Substitutions in an antibody Fv directed at a DUF3303 domain-containing protein from Chromatiales

The site posed a mixed chemical problem. Its helices and loops set nonpolar and aromatic side chains among basic and acidic ones, so a binder had to cover hydrophobic surface while accommodating the polar groups beside it. All structures, and all gains, losses and neutral effects described here, were computational estimates rather than measurements.

Target sequence: MKYLITISSRIGTEVPKPNDPPKLFAAVQAWNQLGLDEGRFDCVYGFSAGRGGVSIVNADSHEDLMRILRSSPMYHFANYDIQSLCDINTFWDIHLEAIS

Starting Fv: VH: QVQLVQSGAEVKKPGSSVKVSCKASGGSLLLSSISWVRQAPGQGLEWMGGIANFIGYINYAQKFQGRVTITADESTSTAYMELSSLRSEDTAVYYCARFDLTPFLRKDSDDPLGWIWGQGTTVTVSS VL: QSALTQPASVSASPGQSITISCTGTSSDIGDYNFVSWYQQHPGKAPKLLIFDDNYRQSGVSHRFSGSKSGNTASLTISGLQAEDEADYYCSSDEGWIKMVFGTGTKVTVL

In silico complex, binder last:
């Protein structure tokens, strides 16, 4: 199953602050690259204006997706917006059947 | 296959320090967290502190602040816990546990998930 | 440092089901906390049964299940067997930053 994941910065004073931002950035890069190499991520992009990004994640269930996201080095610094995706041709096939 | 191998048993005198090592096989500590947990004879499990290397964060349980130091050496994939000013009540088995972030990305991986524990290190404090 | 509250002991006959509770504050067991369950036989290291509230570790019997509701987590052992006689601990972690253990529960198979 495919999911559109939109990532934004968490807001709040209880959010832990990283002590070593370059190490965090290196970890995020390594984690993202592994997900791409393994086919878990179809794509990963940052917003050009910063403070977030988007990815398309392959997971076998909602619970599998949750475990993938919680394993991100960014998990405690991010909020996730999650949308399930379907094949666009199947989407149109179903809608055409409904109006026939 | 991730394994944690801890240093051998130690006998210490009161007032001294002990440093326990925890070596992770097969990987970088960059995408790992290491926790240190102890268990005194006949007692429950007690968290001492941990290091989340990927966020550069070290946290100590309040009970051990000022006496415990946790470090990691990424070049040797080894974490260390040092407990100073030892007392007889510090006699315990000391465990390290690792949480690796990478297995959640690998489909069909044989790597264990969640917290993986070392074999334990017995520290005896006696006069 | 506070511990998570568990019953000191639970006993049942073979084949029965038991449930062990693990209760904390909202800061100890909440949306950003992940509960794990461990089995410990005498003289052995703790063995991970359940992590991330309800995810069974590889090689662990389907007789073990975990759940979390409100500030309480639960471990259920169905079809109790003699080998299940052990100490059981819950733990809660806040994304590998902080961890707290439960007080432990001795399970006795009658």
């Amino acid at each position: 199953m495919k999911y559109l994941i939109t990532i934004s910065s968490r807001i709040g004073t209880e959010v832990p602050k990283p002590n070593d931002p370059p190490k965090l950035f290196a970890a995020v890069q390594a984690w993202n690259q592994l997900g791409l190499d393994e086919g878990r991520f179809d794509c990963v992009y940052g917003f050009s204006a910063g403070r977030g990004g988007v990815s398309i994640v392959n997971a076998d269930s909602h619970e599998d997706l949750m475990r993938i996201l919680r394993s991100s080095p960014m998990y405690h610094f991010a909020n996730y917006d999650i949308q399930s995706l379907c094949d666009i041709n199947t989407f149109w096939d179903i809608h055409l059947e409904a109006i026939s | 296959q991730v394994q944690l191998v801890q240093s051998g048993a130690e006998v210490k005198k009161p007032g001294s320090s002990v440093k326990v090592s925890c070596k992770a096989s097969g990987g970088s500590l960059l995408l790992s967290s290491i926790s240190w947990v102890r268990q005194a004879p006949g007692q429950g499990l007690e968290w001492m502190g941990g290091i989340a290397n990927f966020i550069g964060y070290i946290n100590y349980a309040q009970k051990f602040q000022g006496r415990v130091t946790i470090t990691a050496d990424e070049s040797t994939s080894t974490a260390y816990m040092e407990l100073s000013s030892l007392r007889s009540e510090d006699t315990a088995v000391y465990y390290c546990a690792r949480f690796d972030l990478t297995p959640f990305l690998r489909k069909d991986s044989d790597d264990p998930l969640g917290w993986i524990w070392g074999q334990g290190t017995t520290v005896t404090v006696s006069s | 440092q506070s511990a998570l509250t568990q019953p000191a002991s639970v006993s049942a006959s073979p084949g029965q089901s038991i449930t062990i509770s693990c209760t904390g504050t909202s800061s100890d067991i909440g949306d950003y906390n992940f509960v794990s369950w461990y089995q410990q036989h005498p003289g052995k290291a703790p063995k991970l049964l359940i992590f991330d509230d309800n995810y069974r570790q590889s090689g662990v019997s389907h007789r073990f299940s975990g759940s979390k509701s409100g500030n309480t987590a639960s471990l259920t052992i169905s079809g109790l067997q003699a080998e299940d006689e052990a100490d059981y601990y819950c733990s809660s972690d806040e994304g590998w930053i902080k961890m707290v253990f439960g007080t432990g529960t001795k399970v006795t198979v009658l």

Numbering ran sequentially along each chain, not by an antibody scheme. Binder residues are labelled heavy or light, and all others belong to the target. Each variant was compared with its parent, the best design up to that point.

The first variant changed F to L at heavy position 104 in CDR-H3, where the ring lay against target R67 and S71. The substitution was predicted to preserve affinity, and the parent was kept. Leucine contacted R67 and I68, and its backbone hydrogen-bonded to R40, suggesting that an aromatic ring was dispensable here.

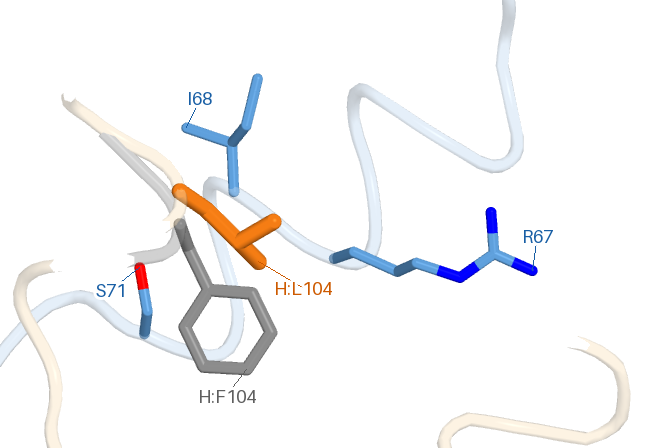
F to L at heavy 104 near target R67, I68 and S71, with the old side chain in gray, the new one in orange and target residues in blue. Throughout, dashed lines are the polar contacts of just the one model drawn; only those that persist from model to model count as bonds in the text.

Heavy Y57 in CDR-H2, which only grazed target K17 and N19, was changed to F. Modelled binding held steady, and the parent remained. Phenylalanine was equally peripheral, so the hydroxyl probably contributed little.

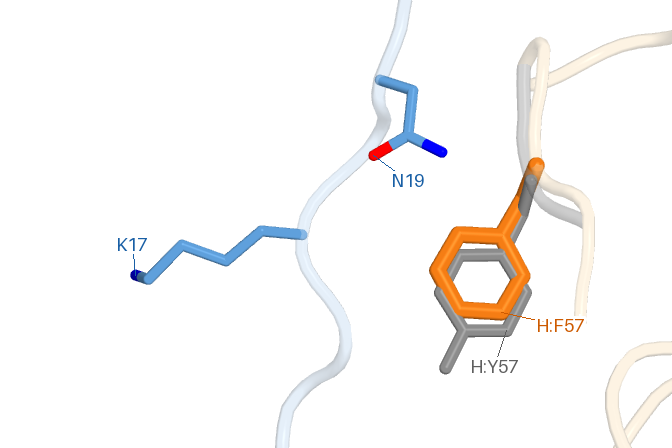
Y to F at heavy 57, with target K17 and N19.

F to V at heavy position 54 in CDR-H2 removed a ring that rested on target P73. The computed interaction was essentially unaffected, and the substitution was not retained. Valine still reached P73, while neighbouring contacts were both gained and lost. A smaller nonpolar group apparently sufficed.

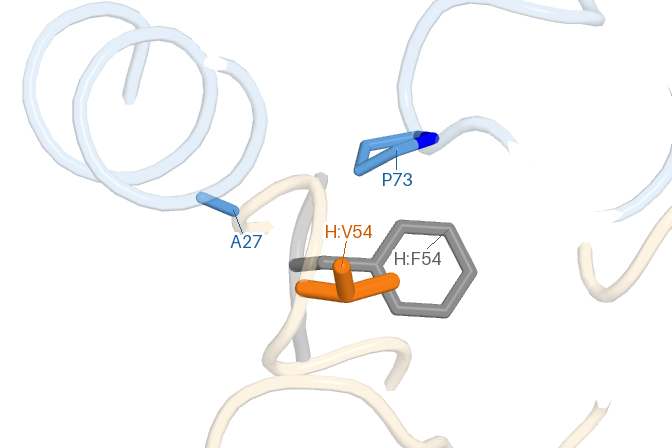
F to V at heavy 54, with target A27 and P73.

Heavy L31 in CDR-H1, which contacted the helical target residue A27, was changed to S. Affinity was expected to decrease, and the parent was kept. The variant could not be placed on the target with confidence, leaving its contacts unknown. Loss of hydrophobic cover over the helix was a plausible but unconfirmed cause.

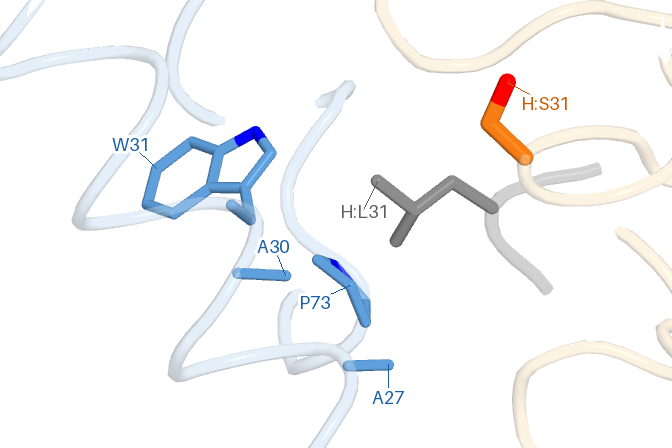
L to S at heavy 31, with target A27, A30, W31 and P73.

K to G at heavy position 107 in CDR-H3 removed a side chain that formed a salt bridge with target D60 but also lay against the like-charged R40. The variant was predicted to bind as well as the parent, which stayed in place. Glycine made no persistent target contact. The lost attraction and the relieved repulsion may have roughly cancelled.

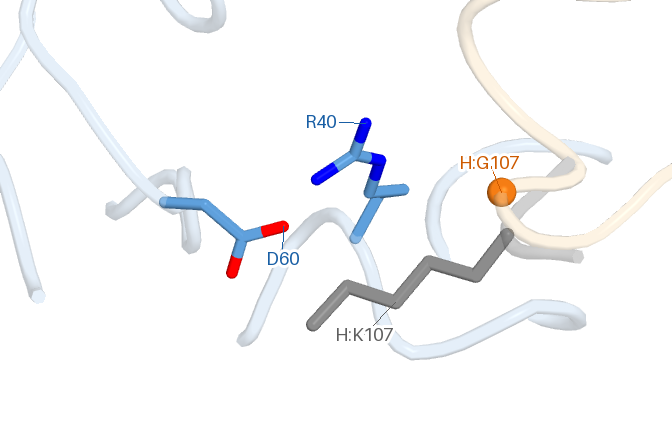
K to G at heavy 107, with target R40 and D60.

Light G95 in CDR-L3, whose backbone hydrogen-bonded to target H76, was changed to S. Affinity was predicted to be maintained, and the parent was retained. Serine kept the backbone bond and added hydrogen bonding and packing with H76. These may have only repaid the cost of stripping water from the hydroxyl.

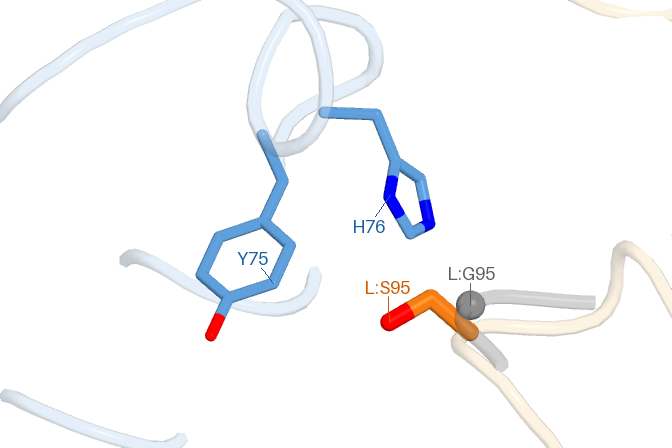
G to S at light 95, with target Y75 and H76.

I to D at heavy position 55 in CDR-H2 replaced a residue that touched target F77 and shared a backbone hydrogen bond with N19. Modelled binding improved greatly, and this variant became the parent. Aspartate settled against P18, N19 and L24 and hydrogen-bonded to the backbone of N19 and D20, while its own backbone also bonded to both. Elsewhere, heavy Y57 met N19, the heavy L101 backbone bonded to W31, and light D52 formed a salt bridge with R67. A carboxylate is a strong acceptor for backbone NH groups, which probably explained its fit to this loop.

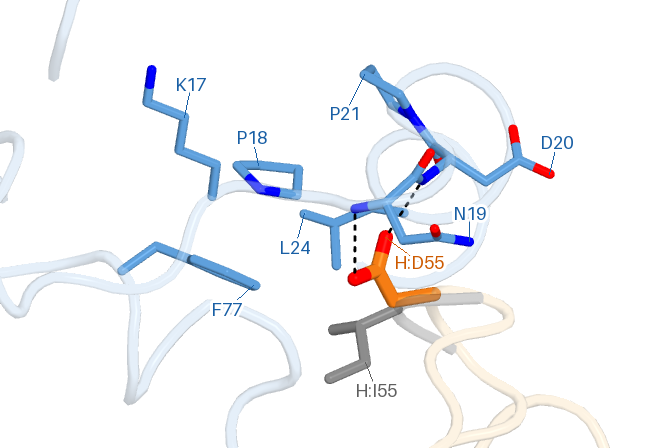
I to D at heavy 55, with the target K17 to P21 loop, L24 and F77.

Light W96 in CDR-L3, which lay against target H76 in the new parent, was changed to Y. The computed interaction was little altered, and the parent was kept. Tyrosine instead contacted R70 and hydrogen-bonded to it, apparently exchanging one contact for another of similar value.

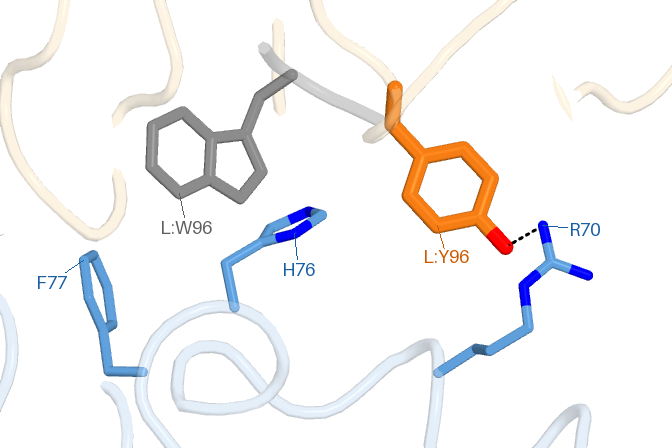
W to Y at light 96, with target R70, H76 and F77.

L to Y at heavy position 101 in CDR-H3 altered a residue that contacted target S71 and P73 and made backbone hydrogen bonds to W31 and S71. Affinity was expected to fall sharply, and the substitution was discarded. Tyrosine retained only packing with S71, and heavy F104 shifted from I68 to S71. The larger, rigid ring probably did not fit the space that leucine occupied.

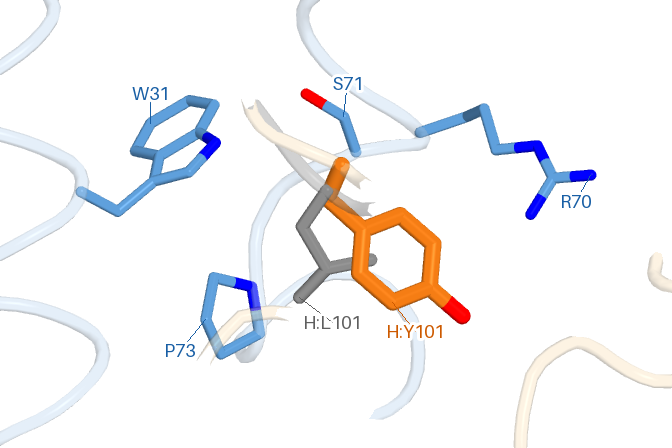
L to Y at heavy 101, with target W31, R70, S71 and P73.

Heavy D55, which contacted target P18, N19 and L24 and bonded to the N19 and D20 backbone, was changed to N. The variant was predicted to bind less tightly than the parent and was not adopted. Asparagine kept backbone-to-backbone bonds with N19 and D20 and the L24 contact, but lost the side-chain bonds, and heavy Y57 left N19. Because the two residues are similar in shape, the result pointed to the carboxylate itself.

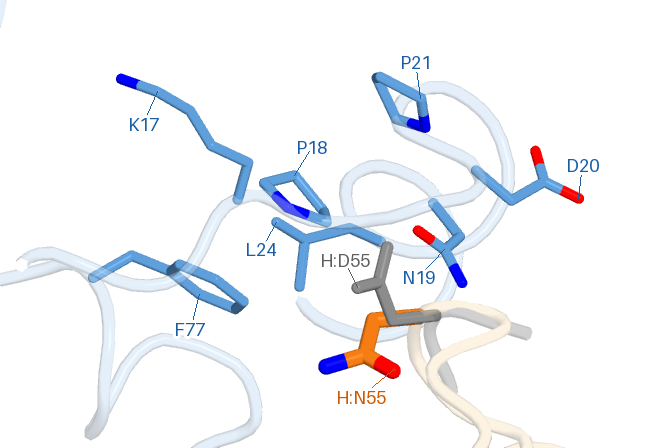
D to N at heavy 55, with the target K17 to P21 loop, L24 and F77.

Heavy F104, which in this parent contacted target R67 and I68 and bonded to R40 through its backbone, was changed to D. The substitution was predicted to reduce affinity severely, and the parent stood. Despite the nearby arginines, aspartate found no lasting contact, and heavy L105 moved from W31, L34 and G35 to I68. The position seemed to need nonpolar packing, with a charge there unsettling the adjacent loop residues.

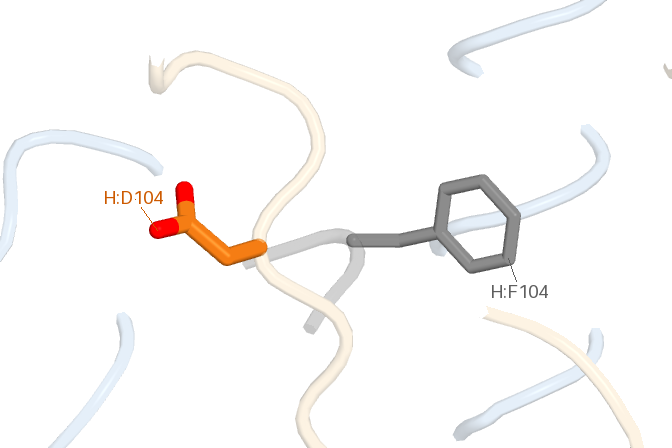
D in place of F at heavy 104, with the parent laid onto the variant's pose and no target residue near enough to be drawn.

N to R at heavy position 53 in CDR-H2 changed a residue whose backbone hydrogen-bonded to target K23. Modelled binding deteriorated greatly, and the parent was kept. Arginine placed a positive charge near K23 and the bond disappeared, as did the heavy L30 contact with K23, the heavy D55 backbone bond to N19 and the heavy F99 contact with R70. Repulsion, perhaps compounded by bulk, was the likely cause.

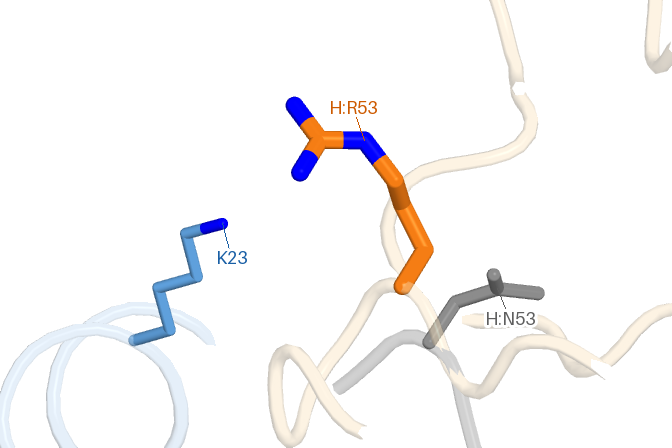
N to R at heavy 53, with target K23.

F to I at heavy position 104 again replaced the residue that met target R67, I68 and R40. The computed interaction benefited, and this variant became the parent. Isoleucine kept the same contacts, while heavy L101 lost its backbone bond to S71, so the contacts did not explain the gain. The branched side chain may have suited the loop's shape, although leucine had been tested only in the earlier parent and was not directly comparable.

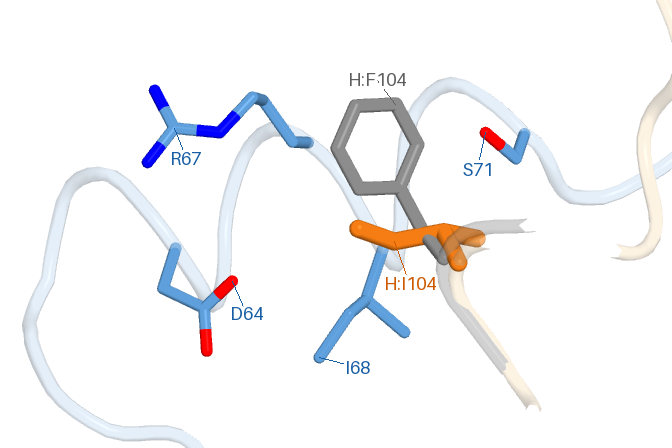
F to I at heavy 104, with target D64, R67, I68 and S71.

D to L at heavy position 55 removed the carboxylate bonded to the target N19 and D20 backbone. Affinity was expected to drop steeply, and aspartate was retained. Leucine behaved like the original isoleucine, touching F77 and sharing a backbone bond with N19. Added contacts from light D52 and W96 to R70 did not compensate, supporting the inference that the loop favored an acceptor over a hydrocarbon.

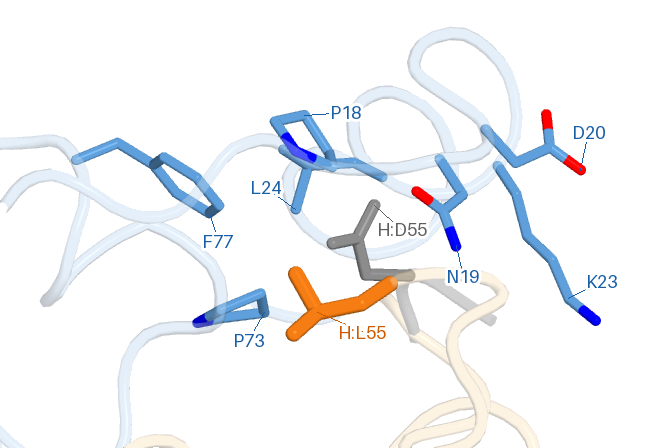
D to L at heavy 55, with target P18, N19, D20, K23, L24, P73 and F77.

Heavy L105 in CDR-H3, which sat among target W31, L34, G35, R40 and F41, was changed to W. The variant was predicted to bind far less tightly and was not kept. Tryptophan reached I68 but lost F41. Heavy K107 gained a salt bridge with D60, but heavy L101 lost its bond to W31, and heavy I104 lost R40 and I68. The indole was probably too large for this pocket and displaced its neighbours.

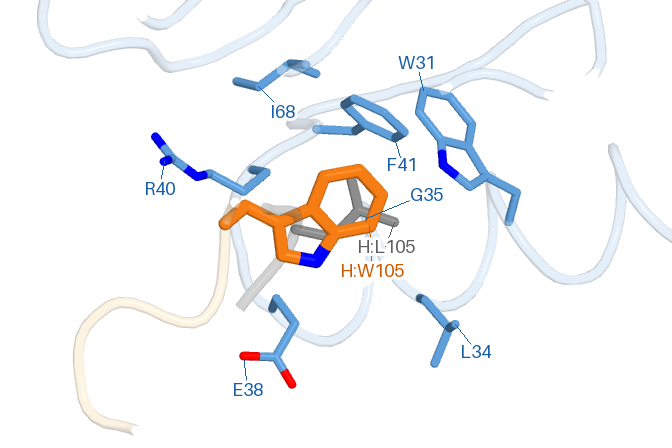
L to W at heavy 105, with target W31, L34, G35, E38, R40, F41 and I68.

The best design overall carried I to D at heavy position 55 and F to I at heavy position 104. Its interface was modelled with confidence, and it was predicted to bind far better than the starting Fv.

Final Fv: VH: QVQLVQSGAEVKKPGSSVKVSCKASGGSLLLSSISWVRQAPGQGLEWMGGIANFDGYINYAQKFQGRVTITADESTSTAYMELSSLRSEDTAVYYCARFDLTPILRKDSDDPLGWIWGQGTTVTVSS VL: QSALTQPASVSASPGQSITISCTGTSSDIGDYNFVSWYQQHPGKAPKLLIFDDNYRQSGVSHRFSGSKSGNTASLTISGLQAEDEADYYCSSDEGWIKMVFGTGTKVTVL

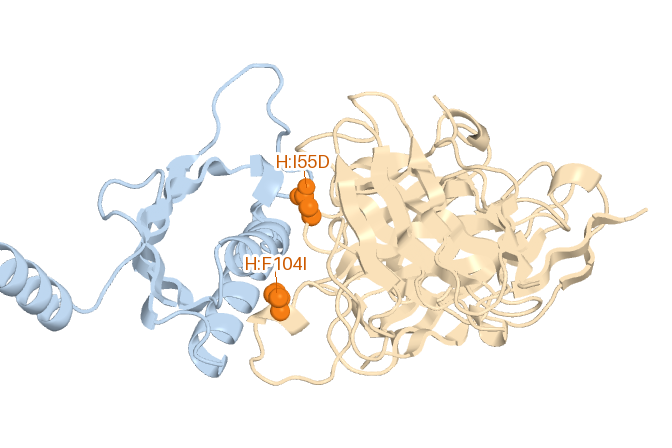
The final complex, with the target in pale blue, the binder in pale orange and the side chains that differ from the start as orange spheres.

Taken together, the predictions favored a carboxylate at heavy 55, facing the backbone of target N19 and D20, and medium-sized aliphatic side chains in CDR-H3: leucine at heavy 101 against S71 and P73, isoleucine at heavy 104 against R67 and I68, and leucine at heavy 105 among W31, L34 and F41. Leucine was also preferred to serine at heavy 31, over A27. Salt bridges from heavy E74 to K23 and from light D52 and D93 to R70 were present in the final model but were not tested. Heavy 54, 57 and 107 and light 95 and 96 tolerated the substitutions tried. The predictions argued against large aromatics at heavy 101 and 105, an acid at heavy 104, a positive charge at heavy 53 beside K23, and an amide or hydrocarbon at heavy 55.